Mutating a minibinder against a putative lactate operon regulator

The target is the putative L-lactate dehydrogenase operon regulatory protein from Methylobrevis pamukkalensis.

Target sequence: MPAERTETPPTLRVFACEAIRKLISEMDIYGDTGDIRLDERELAAELGVSRTPIREALCVLAREGLVRSIARTGFFVERKSRGEIVEMICALASLEAMAARLAARNALDEDLEALADVFRDLDAEDADDLDAYSDANLRFHQEILRLGGNAVIGNMTRA

Starting binder sequence: MPLDSLIYYFLKGFAKEKSAKKIKKVFKIARSFVFAVLSEDDDGDEEAEVELREKHVEEIAEVLK

Predicted complex (target, then binder):
């Protein structure tokens, strides 16, 4: 007996994107050595939608970097090696150094001091809540970009 | 997805359960780099900033092995 929905559902593409993103986040993508295929027909059946919004969602996720599209073969879960992750962090650090330099010139001292306090309680807590820690890190990085006053740098680090 | 969100997603997927401390340490190293740049009053020494960035990236790579 299904529960009655109380929220306005998103478009089918947005619903499919969120659902597939959740499925991928729950996978152990580094536990096996083989590629993880994302089958359009199976996903459509699992999510209760047609294949069209699934394909559209997979294309969006491929553009975002969570999914890899291989012509004539299909869609697969994207995987990054340790070295590739370090390279991505290096690129982000370069952008954040510029943003930090601009923030040092443009921001009020009280705003900069508030950044130092963002993590005091989280750093003292159990590290097992990585989602909360990750969210705080994202807010910190976005605030540095805002205080630097450079919308172009902010857009390059946002999807 | 923002680049930083994508990095955090792969870091979480890459790390095993006991590596939660490693992920937190990586974030701490990245933050310390940002604060070091914020604290410098010398805005003309790009070579020093590059060396500082490379040192922090190397520290992160060592944590991740």
């Amino acid at each position: 007996m299904p529960a009655e929905r109380t929220e306005t559902p998103p478009t089918l593409r947005v619903f499919a994107c969120e659902a597939i993103r959740k499925l991928i986040s729950e996978m152990d993508i580094y536990g096996d050595t083989g590629d993880i295929r994302l089958d359009e027909r199976e996903l459509a059946a699992e999510l209760g939608v047609s294949r069209t919004p699934i394909r559209e969602a997979l294309c969006v996720l491929a553009r975002e970097g969570l999914v890899r599209s291989i012509a004539r073969t299909g869609f697969f879960v994207e995987r990054k090696s340790r070295g590739e992750i370090v390279e991505m962090i290096c690129a982000l650090a370069s952008l954040e150094a510029m943003a930090a330099r601009l923030a040092a010139r443009n921001a009020l001292d009280e705003d900069l001091e508030a950044l130092a306090d963002v993590f005091r309680d989280l750093d003292a807590e159990d590290a097992d809540d990585l989602d909360a820690y990750s969210d705080a890190n994202l807010r910190f990085h976005q605030e540095i970009l805002r205080l630097g006053g450079n919308a172009v740098i902010g857009n390059m680090t946002r999807a | 997805m923002p680049l930083d969100s994508l990095i955090y997603y792969f870091l979480k997927g890459f790390a095993k359960e006991k590596s939660a401390k490693k992920i937190k340490k990586v974030f701490k190293i990245a933050r310390s780099f940002v604060f070091a740049v914020l604290s410098e009053d010398d805005d003309g020494d790009e070579e020093a900033e590059v060396e500082l960035r490379e040192k922090h990236v190397e520290e992160i790579a060592e944590v991740l092995k």

All structures and binding changes described here are predictions from a computational model, not experimental observations.

Q: In the binder, Ile7 lies against target Met88, Ile89 and Leu92, and Ile23 touches target Leu130. What do I7Y and I23W do together?

A: The pair is inferior by the score, so the starting design remains the incumbent, the best so far. The model cannot place this variant with confidence. Bulky rings may not fit where the isoleucines sat, but this step cannot separate the mutations.

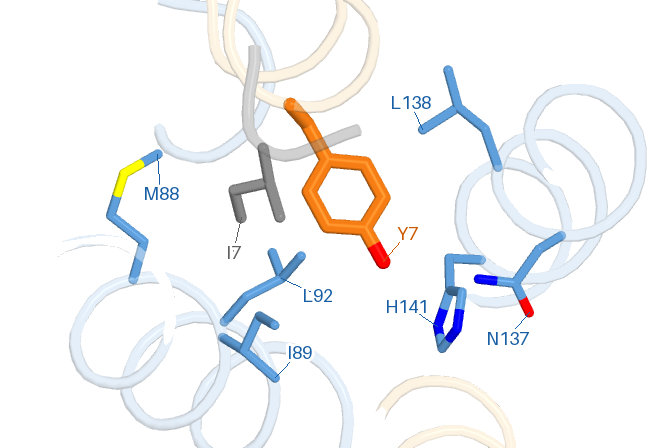
I7Y near target Met88, Ile89 and Leu92, with the old side chain gray, the new one orange and target residues blue. Throughout, dashed lines are the polar contacts of just the one model drawn; the text counts only contacts that most of the models share.

Q: Pro2, in the binder's opening loop, only grazes target Thr157 and Arg158. How does P2E fare?

A: The modelled interface improves greatly, and P2E enters the incumbent. Glu2 rests against target Arg158 and forms a salt bridge with it, while binder Asp4 gains a hydrogen bond to target Gln142. Charge pairing probably helps, and removing proline's rigid ring may also let the chain end settle.

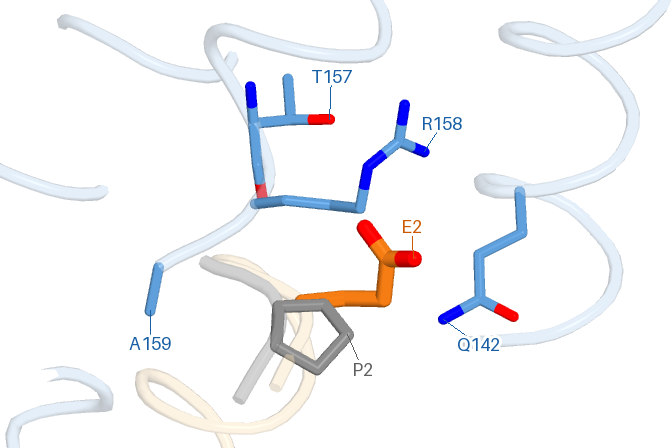
P2E with target Thr157, Arg158 and Ala159.

Q: Phe33, in the binder's second helix, covers target Ala93 and Ala97. What follows from F33M?

A: The mutation is predicted to be harmless but no real gain, and it is not kept. Met33 touches only target Ala93. A flexible hydrophobic side chain apparently serves about as well as a ring here.

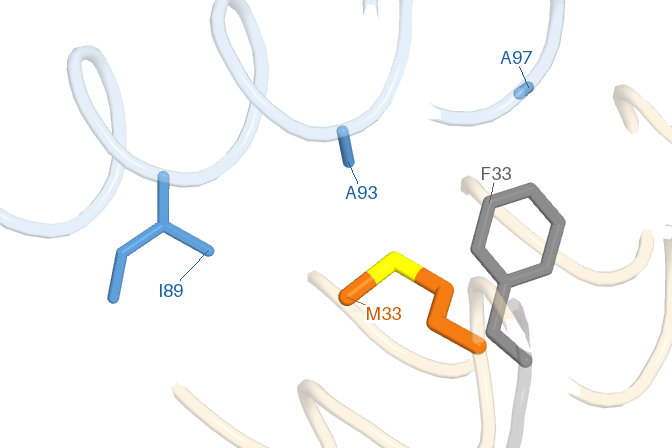
F33M with target Ile89, Ala93 and Ala97.

Q: Binder Leu3 contacts target Leu92 and Thr157, sharing a backbone hydrogen bond with the latter. Binder Arg31 lies along target Phe119, Leu122 and Phe140, forms a salt bridge with Asp123, and hydrogen-bonds to Tyr133, Asn137 and the Leu122 backbone. What happens with L3G plus R31M?

A: The predicted effect is strongly negative, and both are dropped. No reliable binding arrangement emerges. Glycine has no side chain to pack and methionine cannot replace arginine's polar bonds, so either loss could be responsible.

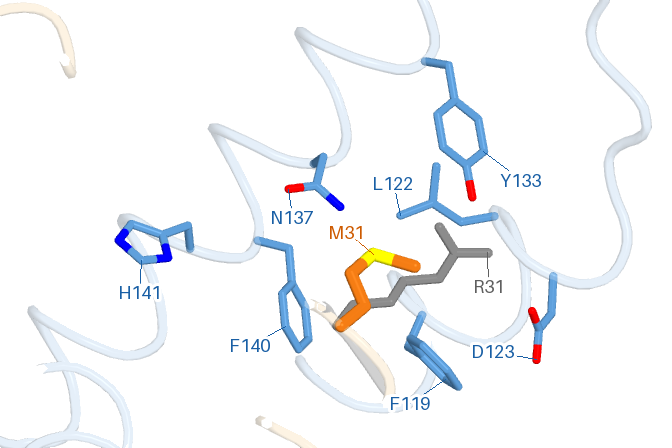
R31M with target Phe119, Asp123, Tyr133, Asn137 and Phe140.

Q: Phe14, in the binder's first helix, sits among target Tyr30, Arg82 and Ile85. What does F14E do?

A: The modelled interface deteriorates, so Phe14 stays. Glu14 keeps the same neighbors and even adds a salt bridge to target Arg82. That bridge probably fails to repay the loss of an aromatic surface and the cost of putting a charge beside hydrophobic groups.

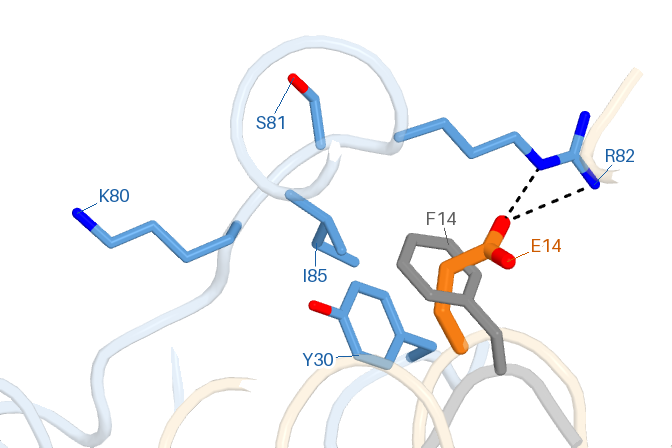
F14E with target Tyr30, Arg82 and Ile85.

Q: Binder Phe27, in the second helix, rests on target Tyr133, Ser134 and Asn137. How does F27M compare with the incumbent?

A: It is superior by the score and is carried forward. Met27 touches the same residues, while binder Lys24 gains contact with target Leu130 and binder Lys28 loses a salt bridge to target Asp123. These contacts do not clearly explain the gain, though a flexible chain may suit this partly polar surface better.

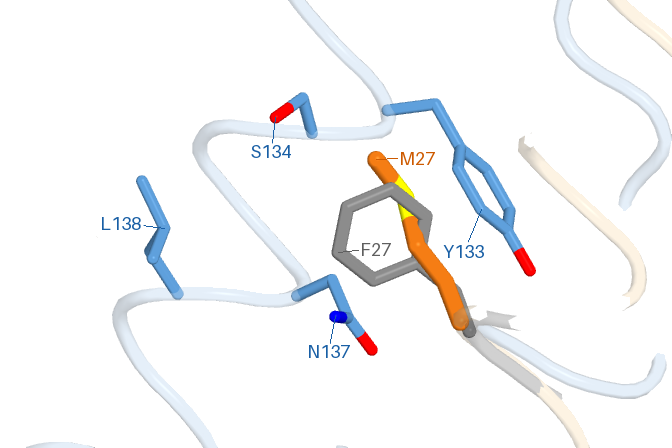
F27M with target Tyr133, Ser134 and Asn137.

Q: Binder Arg31 still combines hydrophobic packing with bonds to target Asp123, Tyr133 and Asn137. What is the effect of R31K, which retains the positive charge?

A: The mutation is computed to be unfavorable and is discarded. Lys31 still lies along target Phe119, Leu122 and Phe140, but loses the salt bridge and hydrogen bonds, although binder Lys28 pairs with Asp123 instead. The site seems to need arginine's reach and its broad guanidinium group, which can bond in several directions at once.

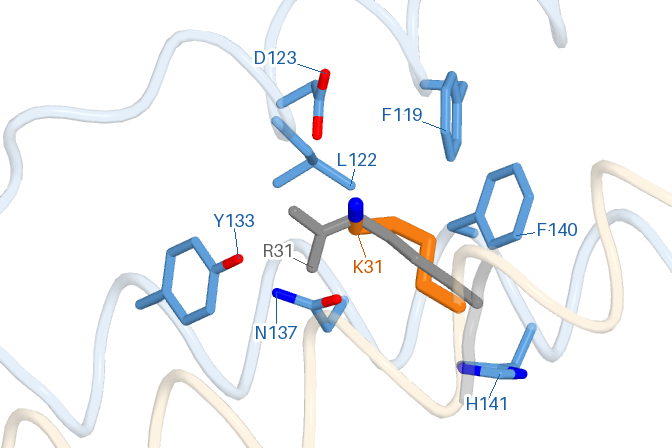
R31K with target Phe119, Asp123, Tyr133, Asn137 and Phe140.

Q: Leu64, near the end of the binder's third helix, hydrogen-bonds through its backbone to target Arg82. What comes of L64V?

A: It is predicted to be very harmful, and leucine is retained. Val64 keeps that bond, so local contacts do not explain the drop. Farther away, binder Arg53 loses its hold on target Ala93 and Ser94. Valine is shorter and less suited to helices, so it may disturb how this helix sits.

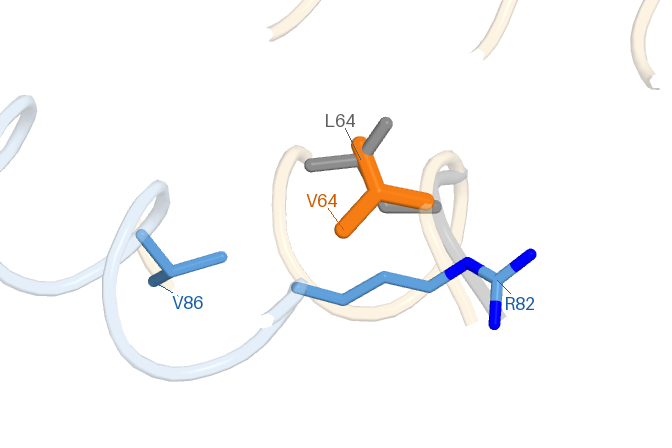
L64V with target Arg82 and Val86.

Q: Binder Leu11 leans on target Ile85, while binder Ala30 hardly reaches target His141. What do L11E and A30R do together?

A: The modelled interface deteriorates sharply, and neither is adopted. Glu11 only brushes target Ile85 and Ile89. Arg30 meets target Ile89 and His141 and forms a salt bridge with Glu96, while binder Glu2 loses its bridge to target Arg158. Both mutations bring charge near hydrophobic side chains, a plausible cost that cannot be pinned on either alone.

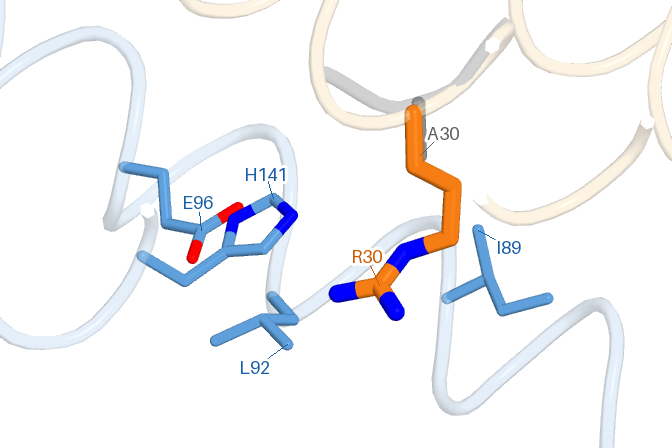
A30R with target Ile89, Glu96 and His141.

Q: Val37, in the binder's second helix, fits against target Ala97 and Ala100. How does V37A fare?

A: The predicted effect is negative, so the incumbent stands. Ala37 reaches only target Ala97, and neighboring binder Leu38 loses target Ala103 and Ala104. Where the target offers only small alanines, the binder probably has to supply the bulk.

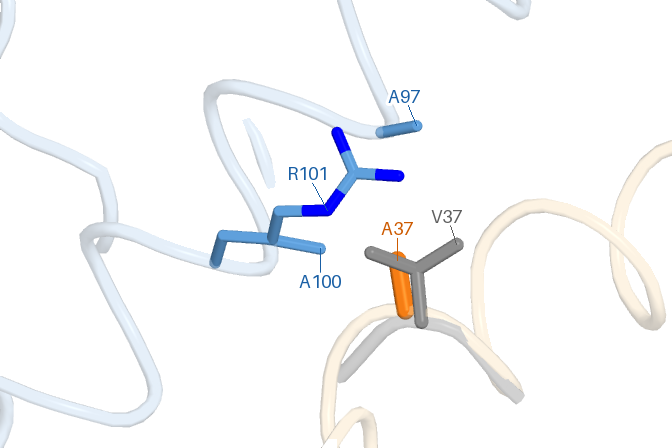
V37A with target Ala97, Ala100 and Arg101.

Q: Binder Gly13 has only faint contact with target Tyr30, as does binder Lys28 with target Asp123 and Tyr133. What results from G13Q with K28E?

A: The pair is computed to be favorable, and both join the incumbent. Gln13 lies against target Ile29 and Tyr30 and hydrogen-bonds to the backbone of Ile24, Met27 and Ile29. Binder Lys16 also engages this target loop. Glu28, by contrast, sits near the like charge of target Asp123, and binder Glu2 loses its salt bridge. An amide bonding to exposed backbone is an appealing explanation, but neither mutation is tested alone.

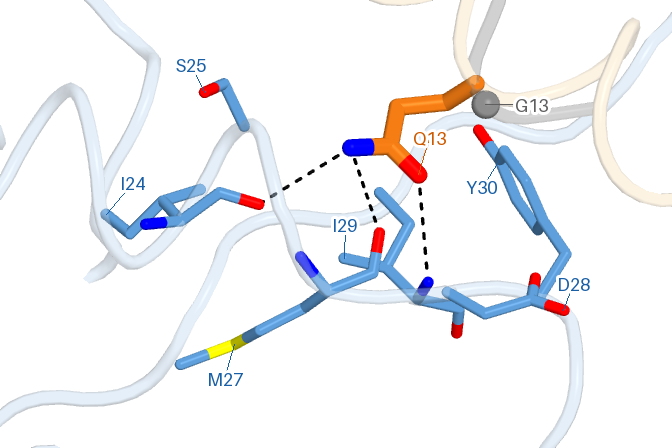
G13Q with target Ile24, Met27, Ile29 and Tyr30.

Q: Binder Glu17 touches target Tyr30 and lies close to the like-charged target Asp28. What does E17Q change?

A: The predicted effect is neutral, and Glu17 stays. Gln17 keeps the contact with target Tyr30 and trades the repulsion for a hydrogen bond to Asp28. Water may already screen these charges, leaving little to gain.

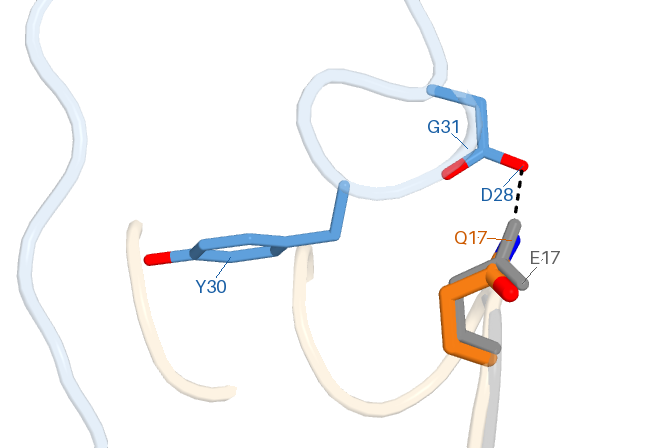
E17Q with target Asp28 and Tyr30.

Q: Glu46, in the binder's third helix, has no lasting contact with the target. What about E46L?

A: The variant is about level with the incumbent by the score and is set aside. Leu46 does reach target Arg101, but touching a flexible, charged side chain at the edge of the interface probably adds little.

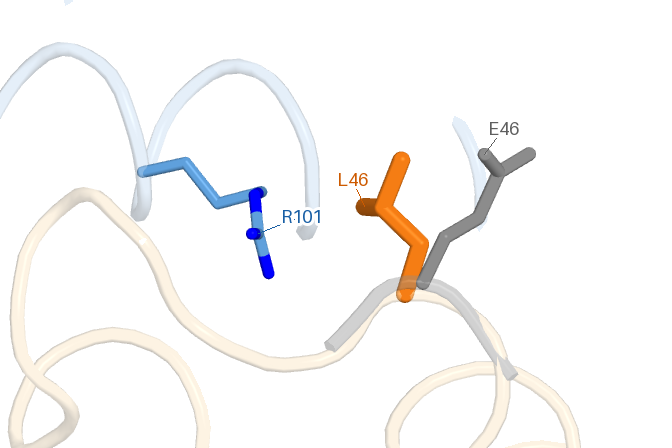
E46L with target Arg101.

Q: Binder Phe33 covers target Ala93 and Ala97, and binder Glu49 touches Ala97 and forms a salt bridge with target Arg101. How do F33N and E49Q fare together?

A: They are computed to be highly unfavorable and are rejected. Asn33 scarcely meets target Ala93, and Gln49 holds Arg101 by a hydrogen bond only. The tolerance of methionine earlier suggests that binder position 33 needs hydrophobic bulk more than a ring, but the lost charge pair could matter as much.

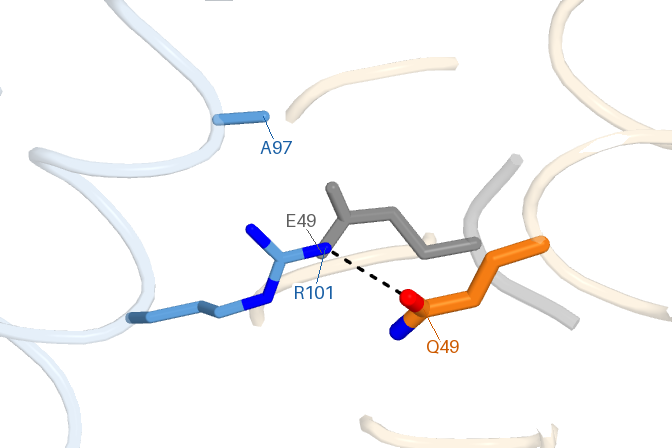
E49Q with target Ala97 and Arg101.

Q: Binder Ile7 nestles against target Met88, Ile89 and Leu92. What does I7F do by itself?

A: The modelled interface deteriorates greatly, so Ile7 remains. Phe7 keeps those neighbors and adds target Ile85, but binder Met1, Asp4 and Tyr8 lose contacts with target Ala159, Gln142 and Leu138, respectively. The larger ring may nudge the first helix out of place, which would also fit the earlier result with tyrosine here.

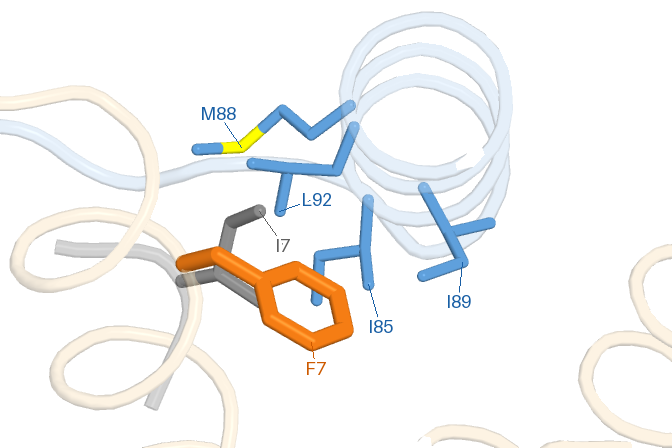
I7F with target Ile85, Met88, Ile89 and Leu92.

Q: Binder Asp4 contacts target Leu138 and hydrogen-bonds to Gln142, close to the like charge of Glu96. Binder Ala30 just skims target His141. What follows from D4P with A30T?

A: The combination is far inferior by the score, and the incumbent is unchanged. Pro4 meets target Leu92 and His141 but gives up the bond to Gln142. Thr30 hydrogen-bonds to target His141, while binder Tyr8 loses its own bond to that residue. Proline may distort the start of the helix, or threonine may compete with Tyr8, and the step cannot tell these apart.

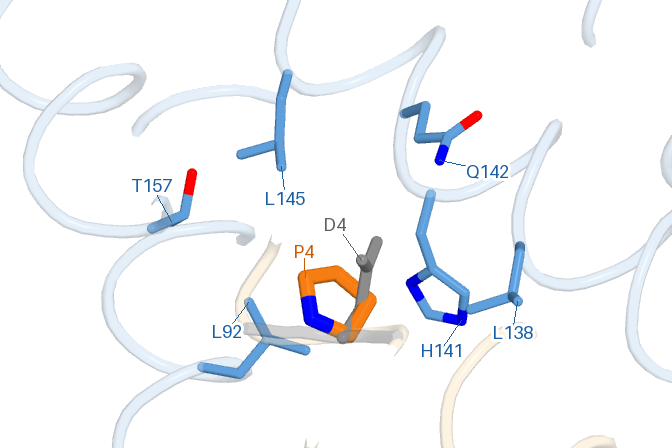
D4P with target Leu92, Leu138, His141 and Gln142.

The best design overall carries P2E, G13Q, F27M and K28E. It is far superior to the start by the score, and its interface is predicted with confidence.

Final binder sequence: MELDSLIYYFLKQFAKEKSAKKIKKVMEIARSFVFAVLSEDDDGDEEAEVELREKHVEEIAEVLK

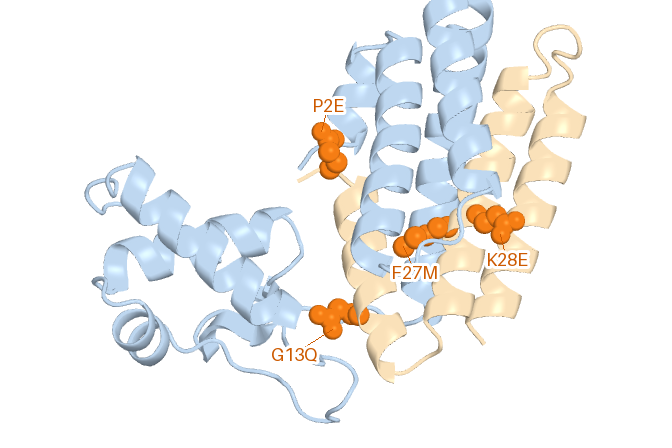
The whole final complex, with the target pale blue, the binder pale orange and side chains that differ from the start as orange spheres.

The predictions favor a binder with well-fitted hydrophobic side chains: isoleucine at binder position 7 against target Met88, Ile89 and Leu92, phenylalanine at 14 beside target Tyr30 and Ile85, and leucine at 64 near target Arg82. Along the target's alanine-rich helix, they favor phenylalanine or methionine at binder position 33 and valine at 37. Methionine is preferred to phenylalanine at 27, facing target Tyr133.

Among the binder's polar positions, the predictions favor arginine at 31 for target Asp123, Tyr133 and Asn137, and glutamate at 2 beside target Arg158, although its salt bridge does not persist. Glutamine at 13, bonding to the target's loop backbone, is supported only together with Glu28. Binder Leu3, Asp4, Leu11, Ala30 and Glu49 are reasonable to keep, though each is changed only as part of a pair.

The predictions argue against an aromatic ring at binder position 7, a negative charge at 14, lysine at 31 and smaller side chains at 37 or 64. A new salt bridge or contact is not enough in itself, and those added at positions 17 and 46 bring no predicted benefit.